# Design review: a minibinder against ribosomal protein L16

The starting design is a largely helical, 78-residue minibinder that lays its first two helices against 50S ribosomal protein L16 from Candidatus Kuenenbacteria.

Target sequence: MLSPKKMKHRKWHKVAGTSGRVASRNQKISFGSAGMKAMTSGWVNAREIEAVRRVLVRFTRKGGRIWARIFPYKPITAKGGEVGMGKGKGVVDHYVASVLPGMVLFEMDGITMDKMKEAMKLGGHKLSVRTKFVTK

Starting design: DEDDFLKKLYRILRVVPERVLQKLIRVRDEAAERGDTREELKETFREIFNSDPDLKKQIDDEDVDNALEMMQFTPDSD

Co-folded model of the target and the binder:
Amino acid sequence: MLSPKKMKHRKWHKVAGTSGRVASRNQKISFGSAGMKAMTSGWVNAREIEAVRRVLVRFTRKGGRIWARIFPYKPITAKGGEVGMGKGKGVVDHYVASVLPGMVLFEMDGITMDKMKEAMKLGGHKLSVRTKFVTK
Amino acid sequence: DEDDFLKKLYRILRVVPERVLQKLIRVRDEAAERGDTREELKETFREIFNSDPDLKKQIDDEDVDNALEMMQFTPDSD
Repeated sequence: MLSPKKMKHRKWHKVAGTSGRVASRNQKISFGSAGMKAMTSGWVNAREIEAVRRVLVRFTRKGGRIWARIFPYKPITAKGGEVGMGKGKGVVDHYVASVLPGMVLFEMDGITMDKMKEAMKLGGHKLSVRTKFVTK
Repeated sequence: DEDDFLKKLYRILRVVPERVLQKLIRVRDEAAERGDTREELKETFREIFNSDPDLKKQIDDEDVDNALEMMQFTPDSD
């Protein structure tokens, strides 16, 4: 039997994509004037999120703001299994955010549009999912 | 630098349940829509943590600040 809408079995072994699902939340820019949107699904780990943050911060040193729309709250064991119901036997190795196509990942404001586009392009290169620059 | 951010992040992730983390994210998004200040959002985070007896015992004010910083990447110069 599937979960409430799909199965409760959430065994994600670092495999990109989760059954062809697309984002139903966080699809639009809400905080800033520009951002990056995921075009593929996958797990984005805490190190990747930090790497993006560091790139974007460099562009906002003279003013501007950054928002992370994703947060890496899913625990993953060293064997790549999600720590969770029933099957977890490993110690947590790292954490990930589950990303779906259409999901806004980061937002930015307070600098020129050309600079935001450059920042999001460079930031997006740190991620294991494809991203697209988007504007409000 | 990287190790410090991850260390703070992992502490929050180990203590705070996923459902509460998801609530903090929704609250942050709602606060931005209203134009709430950082201090107003901090108070809301504090209230959420204090409403859970287990979190109240484990979460201090530094953890609240760290959670806020990680969910709202505002430069220090603000």

On binder helix 1, Phe5 rests against target Glu50 and Arg53, and Leu6 against target Ala46 and Arg47. Binder Leu9, Leu13, Leu21, Ile25 and Met71 gather around target Phe71, several also reaching Tyr73 in the same target loop. Further along helix 2, binder Arg28, Asp29 and Ala32 meet target Phe31, while the binder's C-terminal loop pairs with the target strand at Ile66.

All structures and outcomes here are computed predictions, and none has been checked by experiment. Each variant is made from, and compared with, the template, meaning the best design up to that point.

## p.Phe5Met + p.Arg28Ile + p.Ala32Ile

This variant is a far poorer predicted binder than the starting design, which remains the template. It cannot be placed reliably on the target. Isoleucine cannot reproduce a side-chain hydrogen bond from binder Arg28 to the backbone of target Ala68, and methionine removes the ring lying against target Glu50 and Arg53. Either loss could matter.

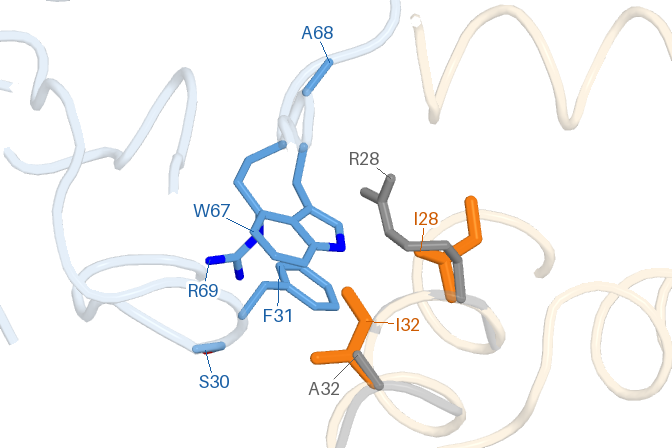
p.Ala32Ile and p.Arg28Ile, overlaid on the template's pose near target Phe31, Ala68 and Arg69, with old side chains gray, new ones orange and target residues blue. Each close-up shows one of several predicted models, with close polar atoms joined by dashes; only those that persist from model to model count as bonds in the text.

## p.Leu9Ala + p.Asp29Asn + p.Phe73Leu

The result is far inferior by the score and is set aside, with no dependable pose. In the template, binder Leu9 covers target Phe71 and Pro72, and binder Phe73 lies against target Ile66. Shrinking both plausibly gives up hydrophobic contact, though the three changes cannot be separated.

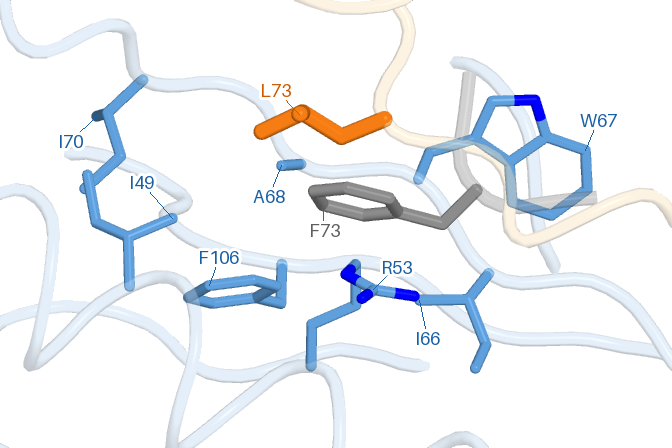
p.Phe73Leu beside target Arg53, Ile66 and Ala68.

## p.Ala32Pro + p.Thr74Asp + p.Asp76Thr

These changes give a better predicted binder, which becomes the template. Proline keeps alanine's contact with target Phe31. Two previously unengaged binder loop positions now reach the target: Asp74 rests against target Arg65, a suitable partner for an acid, and Thr76 grazes target Arg61.

The pose also shifts, bringing binder Leu6 onto target Glu50 and binder Met70 onto target Phe71, while binder Asp29 leaves target Phe31. Proline may encourage this by bending helix 2.

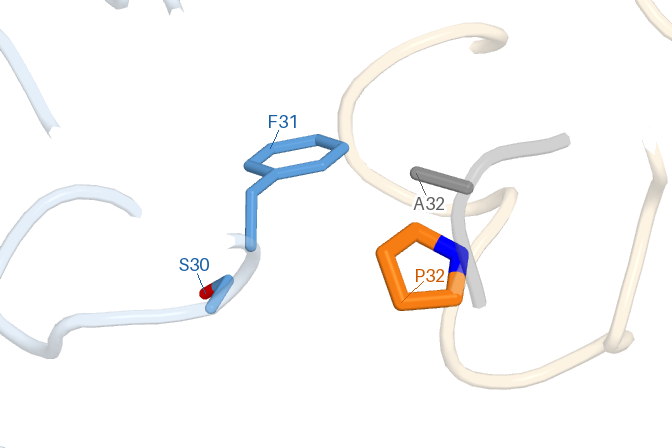
p.Ala32Pro beside target Ser30 and Phe31.

## p.Phe5Thr + p.Gln22Thr + p.Phe73Val

This combination is inferior by the score and is not kept. Each smaller side chain loses reach, which probably explains the decline. Binder Thr5 keeps target Glu50 but not Arg53, and binder Thr22 gives up glutamine's hydrogen bond and packing with target Tyr73. The template's Phe73 nestles against target Arg53, Ile66 and Ala68, whereas valine only brushes target Phe31 and Trp67 and loses the backbone bond to Ile66.

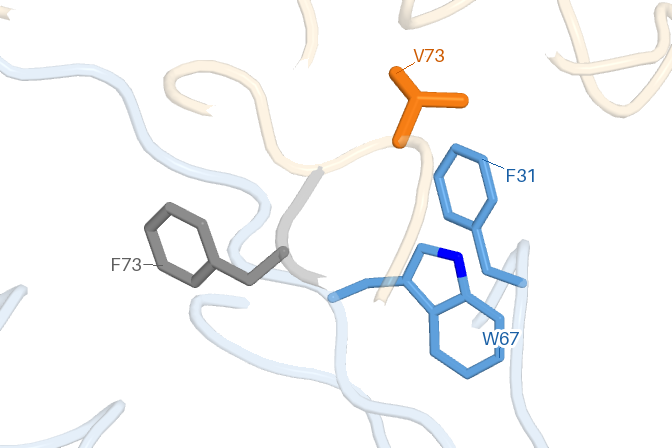
p.Phe73Val near target Phe31 and Trp67, with the template overlaid on the new pose.

## p.Tyr10Asn + p.Glu18Ala + p.Phe73Glu

The variant is superior by the score, and all three changes carry forward. Binder Glu73 keeps the backbone hydrogen bond to target Ile66 and trades aromatic packing for a salt bridge with target Arg53, a possible source of the gain. Binder Asn10 abandons tyrosine's contacts with target Ala46 and Tyr95, and binder Ala18 only skims target Tyr73, so the larger side chains appear dispensable.

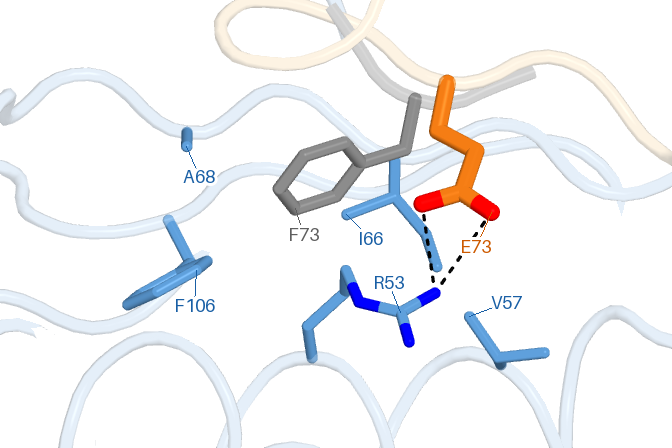
p.Phe73Glu among target Arg53, Val57 and Ile66.

## p.Phe5Tyr + p.Leu13Val + p.Asp29Glu

A far poorer predicted binder results, and the template stands. No trustworthy pose emerges, although each change is chemically modest. Valine may fall short of target Phe71, Tyr73 and Tyr95, which binder Leu13 touches, and it suits a helix less well. Glutamate could misalign the salt bridge that binder Asp29 now makes with target Arg69.

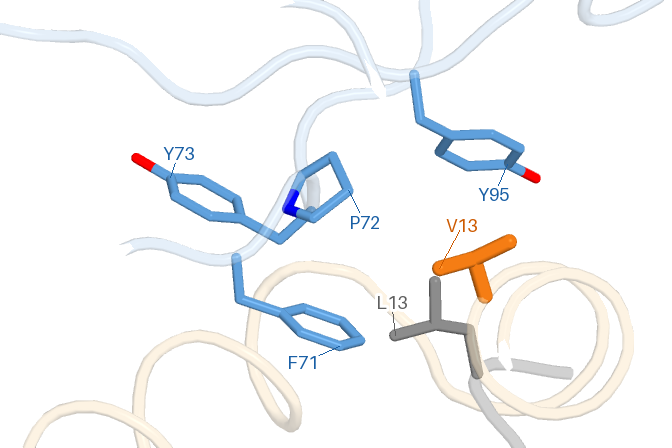
p.Leu13Val beside target Phe71, Tyr73 and Tyr95.

## p.Glu2Leu + p.Leu6Val + p.Glu73Tyr

By the score this variant is far inferior, so it is dropped. Its placement is uncertain, but it removes two acids that face target Arg54 and Arg53 in the template. It also shortens binder Leu6, which lies against target Ala46 and Glu50. Together these changes may loosen the fit along the target helix.

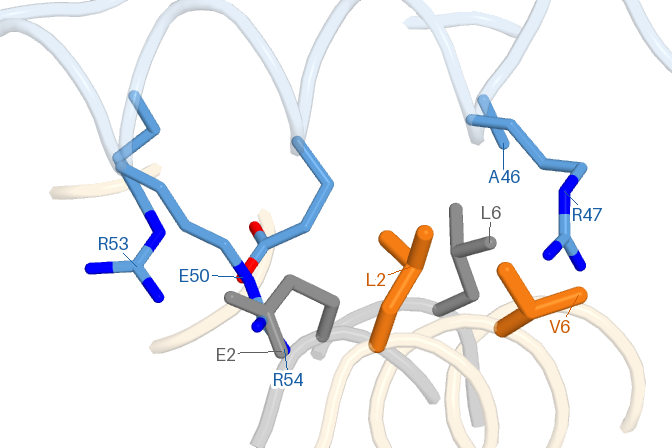
p.Leu6Val and p.Glu2Leu near target Ala46, Glu50 and Arg54.

## p.Leu6Glu + p.Arg28Leu + p.Glu73Phe

This set makes a much poorer predicted binder and is discarded without a credible pose. Binder Glu6 would put a negative charge beside target Glu50, and binder Leu28 lacks arginine's means of bonding to target Ala68. Phenylalanine forfeits the salt bridge to target Arg53, but earlier templates accommodate it, so the other two changes are likelier causes.

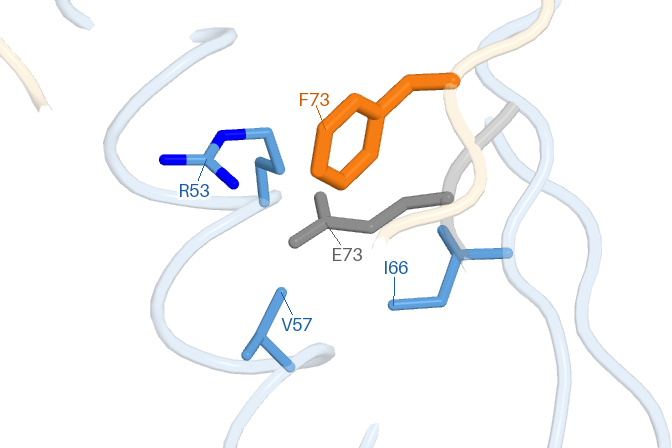
p.Glu73Phe beside target Arg53, Val57 and Ile66.

## p.Phe5Asp + p.Leu21Trp + p.Asp29Leu

The variant is far inferior to the template by the score and goes no further. With no reliable pose, all three changes are suspect. Aspartate replaces a ring with an acid near target Glu50, tryptophan may crowd target Phe71 and Tyr73, and leucine cannot form the salt bridge to target Arg69.

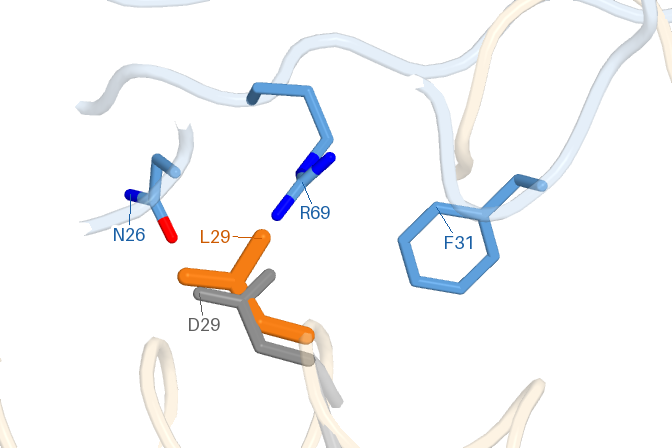
p.Asp29Leu, overlaid on the template's pose near target Asn26, Phe31 and Arg69.

## p.Glu2Ser + p.Ala67Ile

The pair yields a better predicted binder and is adopted. The contacts do not explain why. Binder Glu2 rests against target Arg54, whereas serine only grazes that residue and target Glu50. Binder position 67 has no lasting target contact before or after, and binder Arg28 stops packing against target Arg69.

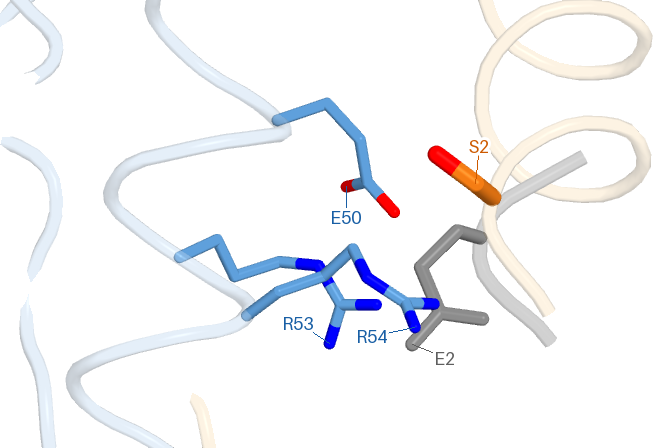
p.Glu2Ser near target Glu50, Arg53 and Arg54.

## p.Leu9Tyr + p.Arg14Ala + p.Ile25Tyr

This is a far poorer predicted binder, leaving the template unchanged. Its position on the target is unresolved. Binder Leu9 and Ile25 both contact target Phe71 in the template, and bulky tyrosines with polar tips may not fit there. Binder Arg14 only brushes target Tyr95, so its removal seems less important.

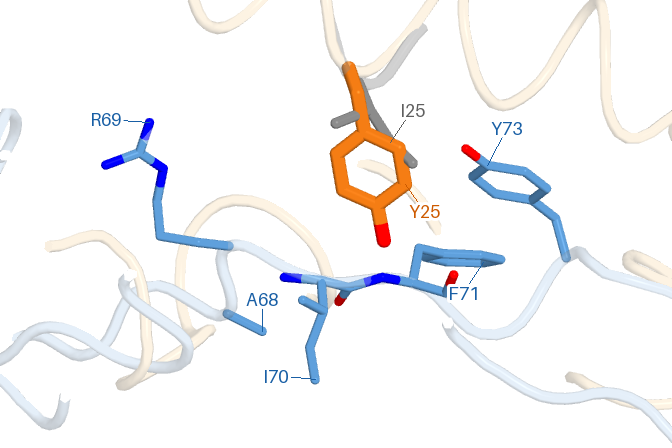
p.Ile25Tyr, overlaid on the template's pose near target Arg69, Phe71 and Tyr73.

## p.Phe5His + p.Leu9Ala + p.Arg28Gln

These changes prove far inferior by the score and are not retained. No convincing pose forms. Alanine probably cannot cover target Ala46, Phe71 and Pro72 as binder Leu9 does. Glutamine may be too short to reach the backbone of target Ala68, and histidine offers the target helix a smaller, more polar ring.

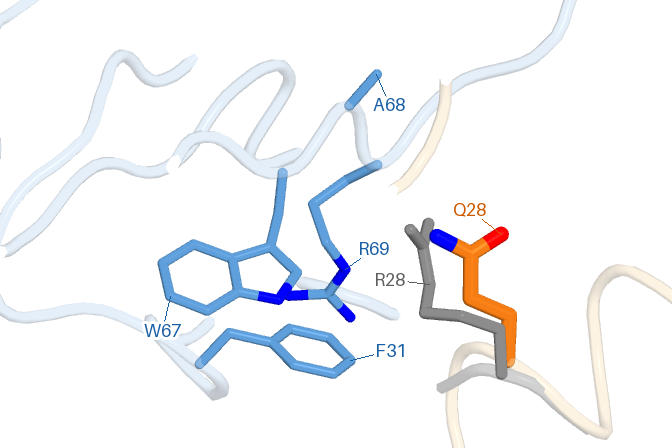
p.Arg28Gln, overlaid on the template's pose near target Phe31, Ala68 and Arg69.

## p.Arg14Lys + p.Asp29Asn + p.Gln72Gly

Superior by the score, this variant takes over as the template. Binder Asn29 exchanges aspartate's salt bridge for hydrogen bonds to both the side chain and backbone of target Arg69, and packs against target Asn26 and Arg69. An amide can both donate and accept hydrogen bonds, which may suit this loop. Its presence here suggests that the earlier setback involving p.Asp29Asn owes more to the accompanying changes.

Binder Gly72 replaces glutamine's packing against target Trp67 with a backbone hydrogen bond to target Arg65, while binder Lys14, like arginine, hardly meets target Tyr95. The gain comes despite binder Glu73 losing its salt bridge and binder Leu6 leaving target Ala46 and Arg47.

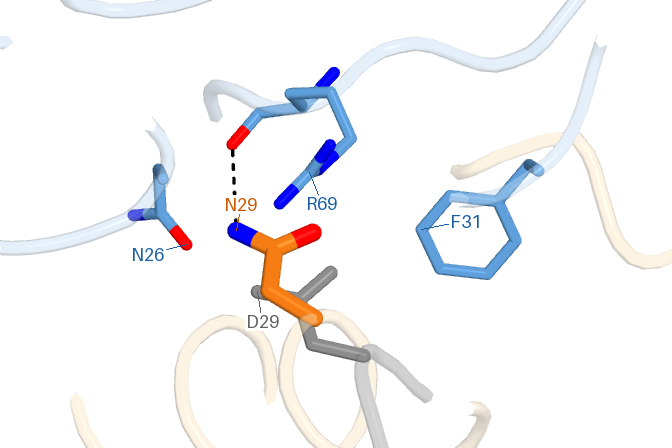
p.Asp29Asn beside target Asn26, Phe31 and Arg69.

## p.Ile25Phe + p.Pro32Thr

The outcome is a much poorer predicted binder, and the template holds. Binder Phe25 keeps target Arg69 and Phe71 but meets target Ile70 in place of Tyr73. Binder Thr32 keeps target Phe31 and swaps target Ser30 for Trp67. The pose moves, separating binder Phe5, Leu9 and Leu21 from target Arg53, Pro72 and Tyr73, respectively. New contacts with target Ala46 and Arg47 apparently do not compensate.

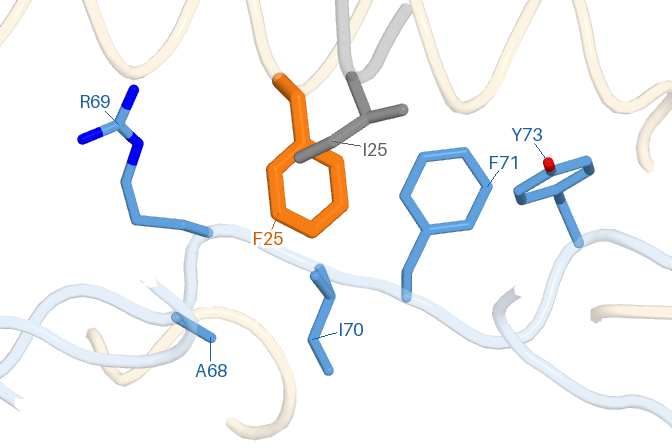
p.Ile25Phe beside target Ile70, Phe71 and Tyr73.

## p.Asp3Glu + p.Gln22Arg + p.Ile25Phe

This variant is far inferior by the score and is set aside. Binder Phe25 again misses target Tyr73, and binder Arg22 touches that ring without glutamine's hydrogen bond. Binder Asn29 loses its packing, and binder Glu30 its salt bridge to target Arg25, suggesting that helix 2 sits less well. Binder position 3 stays unengaged.

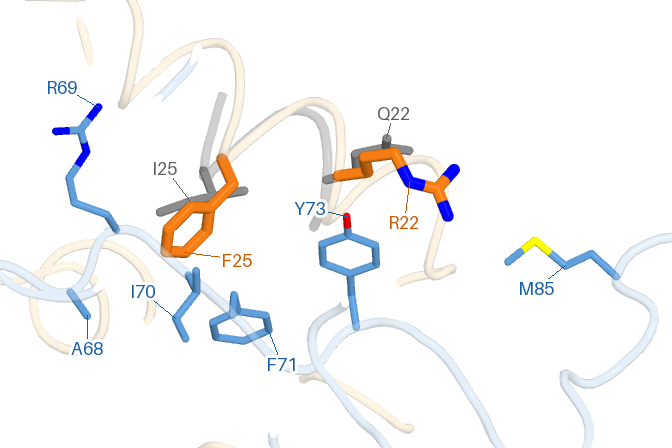
p.Ile25Phe and p.Gln22Arg near target Phe71, Tyr73 and Met85.

## p.Val16Ile + p.Gln22Arg + p.Ile25Phe

A far poorer predicted binder comes of these changes, and none is kept. The same packing and hydrogen bond with target Tyr73 disappear, and binder Met71 also leaves target Phe71. Neither side chain at binder position 16 makes sustained target contact, which points toward the helix 2 changes.

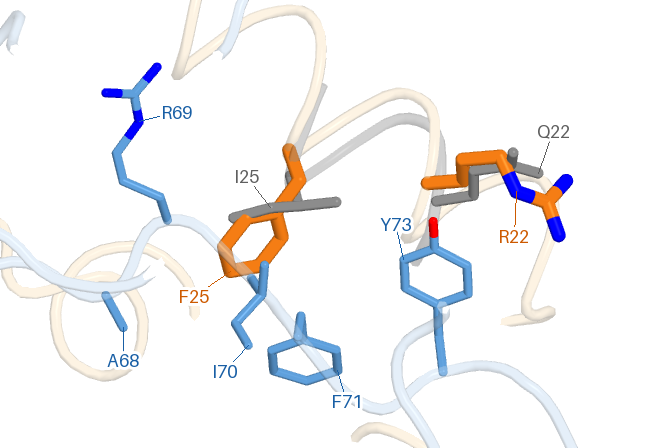
p.Ile25Phe and p.Gln22Arg near target Arg69, Phe71 and Tyr73.

## p.Asp4Glu + p.Lys14Arg + p.Ile25Phe

The variant is greatly inferior by the score and does not replace the template. Binder Phe25 once more trades target Tyr73 for Ile70. Binder Asn29 loses its packing and backbone bond with target Arg69, and binder Glu30 its salt bridge. Binder positions 4 and 14 have little or no target contact, so p.Ile25Phe, common to four large setbacks, is the likeliest cause, although it is never tested alone.

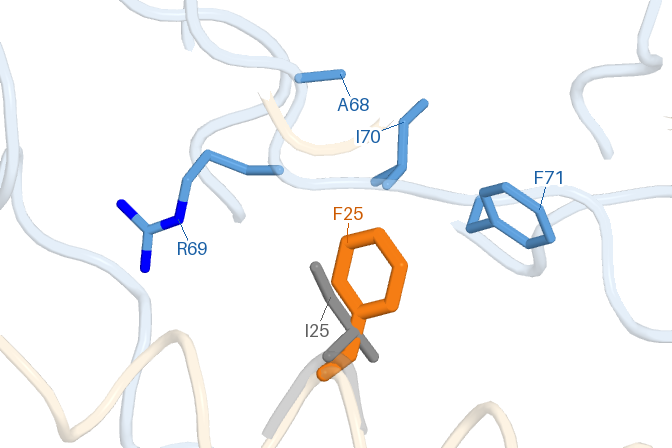
p.Ile25Phe near target Arg69, Ile70 and Phe71, with the template overlaid on the new pose.

## The final design

The best design is the template established by p.Arg14Lys + p.Asp29Asn + p.Gln72Gly. It also inherits p.Glu2Ser + p.Tyr10Asn + p.Glu18Ala + p.Ala32Pro + p.Ala67Ile + p.Phe73Glu + p.Thr74Asp + p.Asp76Thr. It is a far better predicted binder than the start, with a confidently modelled interface.

Final sequence: DSDDFLKKLNRILKVVPARVLQKLIRVRNEAPERGDTREELKETFREIFNSDPDLKKQIDDEDVDNILEMMGEDPTSD

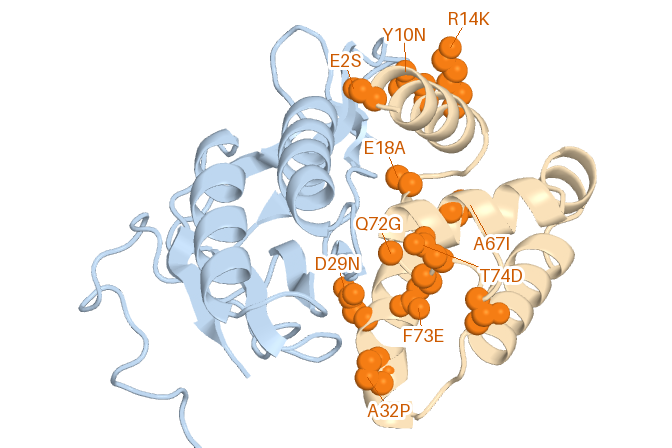
The whole final complex, with the target pale blue, the binder pale orange and side chains that differ from the start as orange spheres.

## What this target wants from a binder

The predictions favor medium-sized aliphatic side chains around target Phe71, Tyr73 and Tyr95: binder Leu9, Leu13, Leu21 and Ile25, supported by Met70 and Met71. They also favor keeping binder Phe5 and Leu6 against the target helix, with binder Pro32 beside target Phe31.

Around this core, the preferred contacts are polar. Binder Gln22 bonds to target Tyr73, binder Arg28 to the backbone of target Ala68, and binder Asn29 to target Arg69, while binder Glu30 pairs with target Arg25. The backbones of binder Met71 and Gly72 engage target Ala68 and Arg65. Binder positions 2, 10, 14 and 18 appear more forgiving.

Because the changes come in groups, single-position advice is inference. The predictions argue most clearly against an aromatic ring at binder position 25. More tentatively, they disfavor resizing the binder's core leucines or replacing its Phe5, Gln22 or Arg28.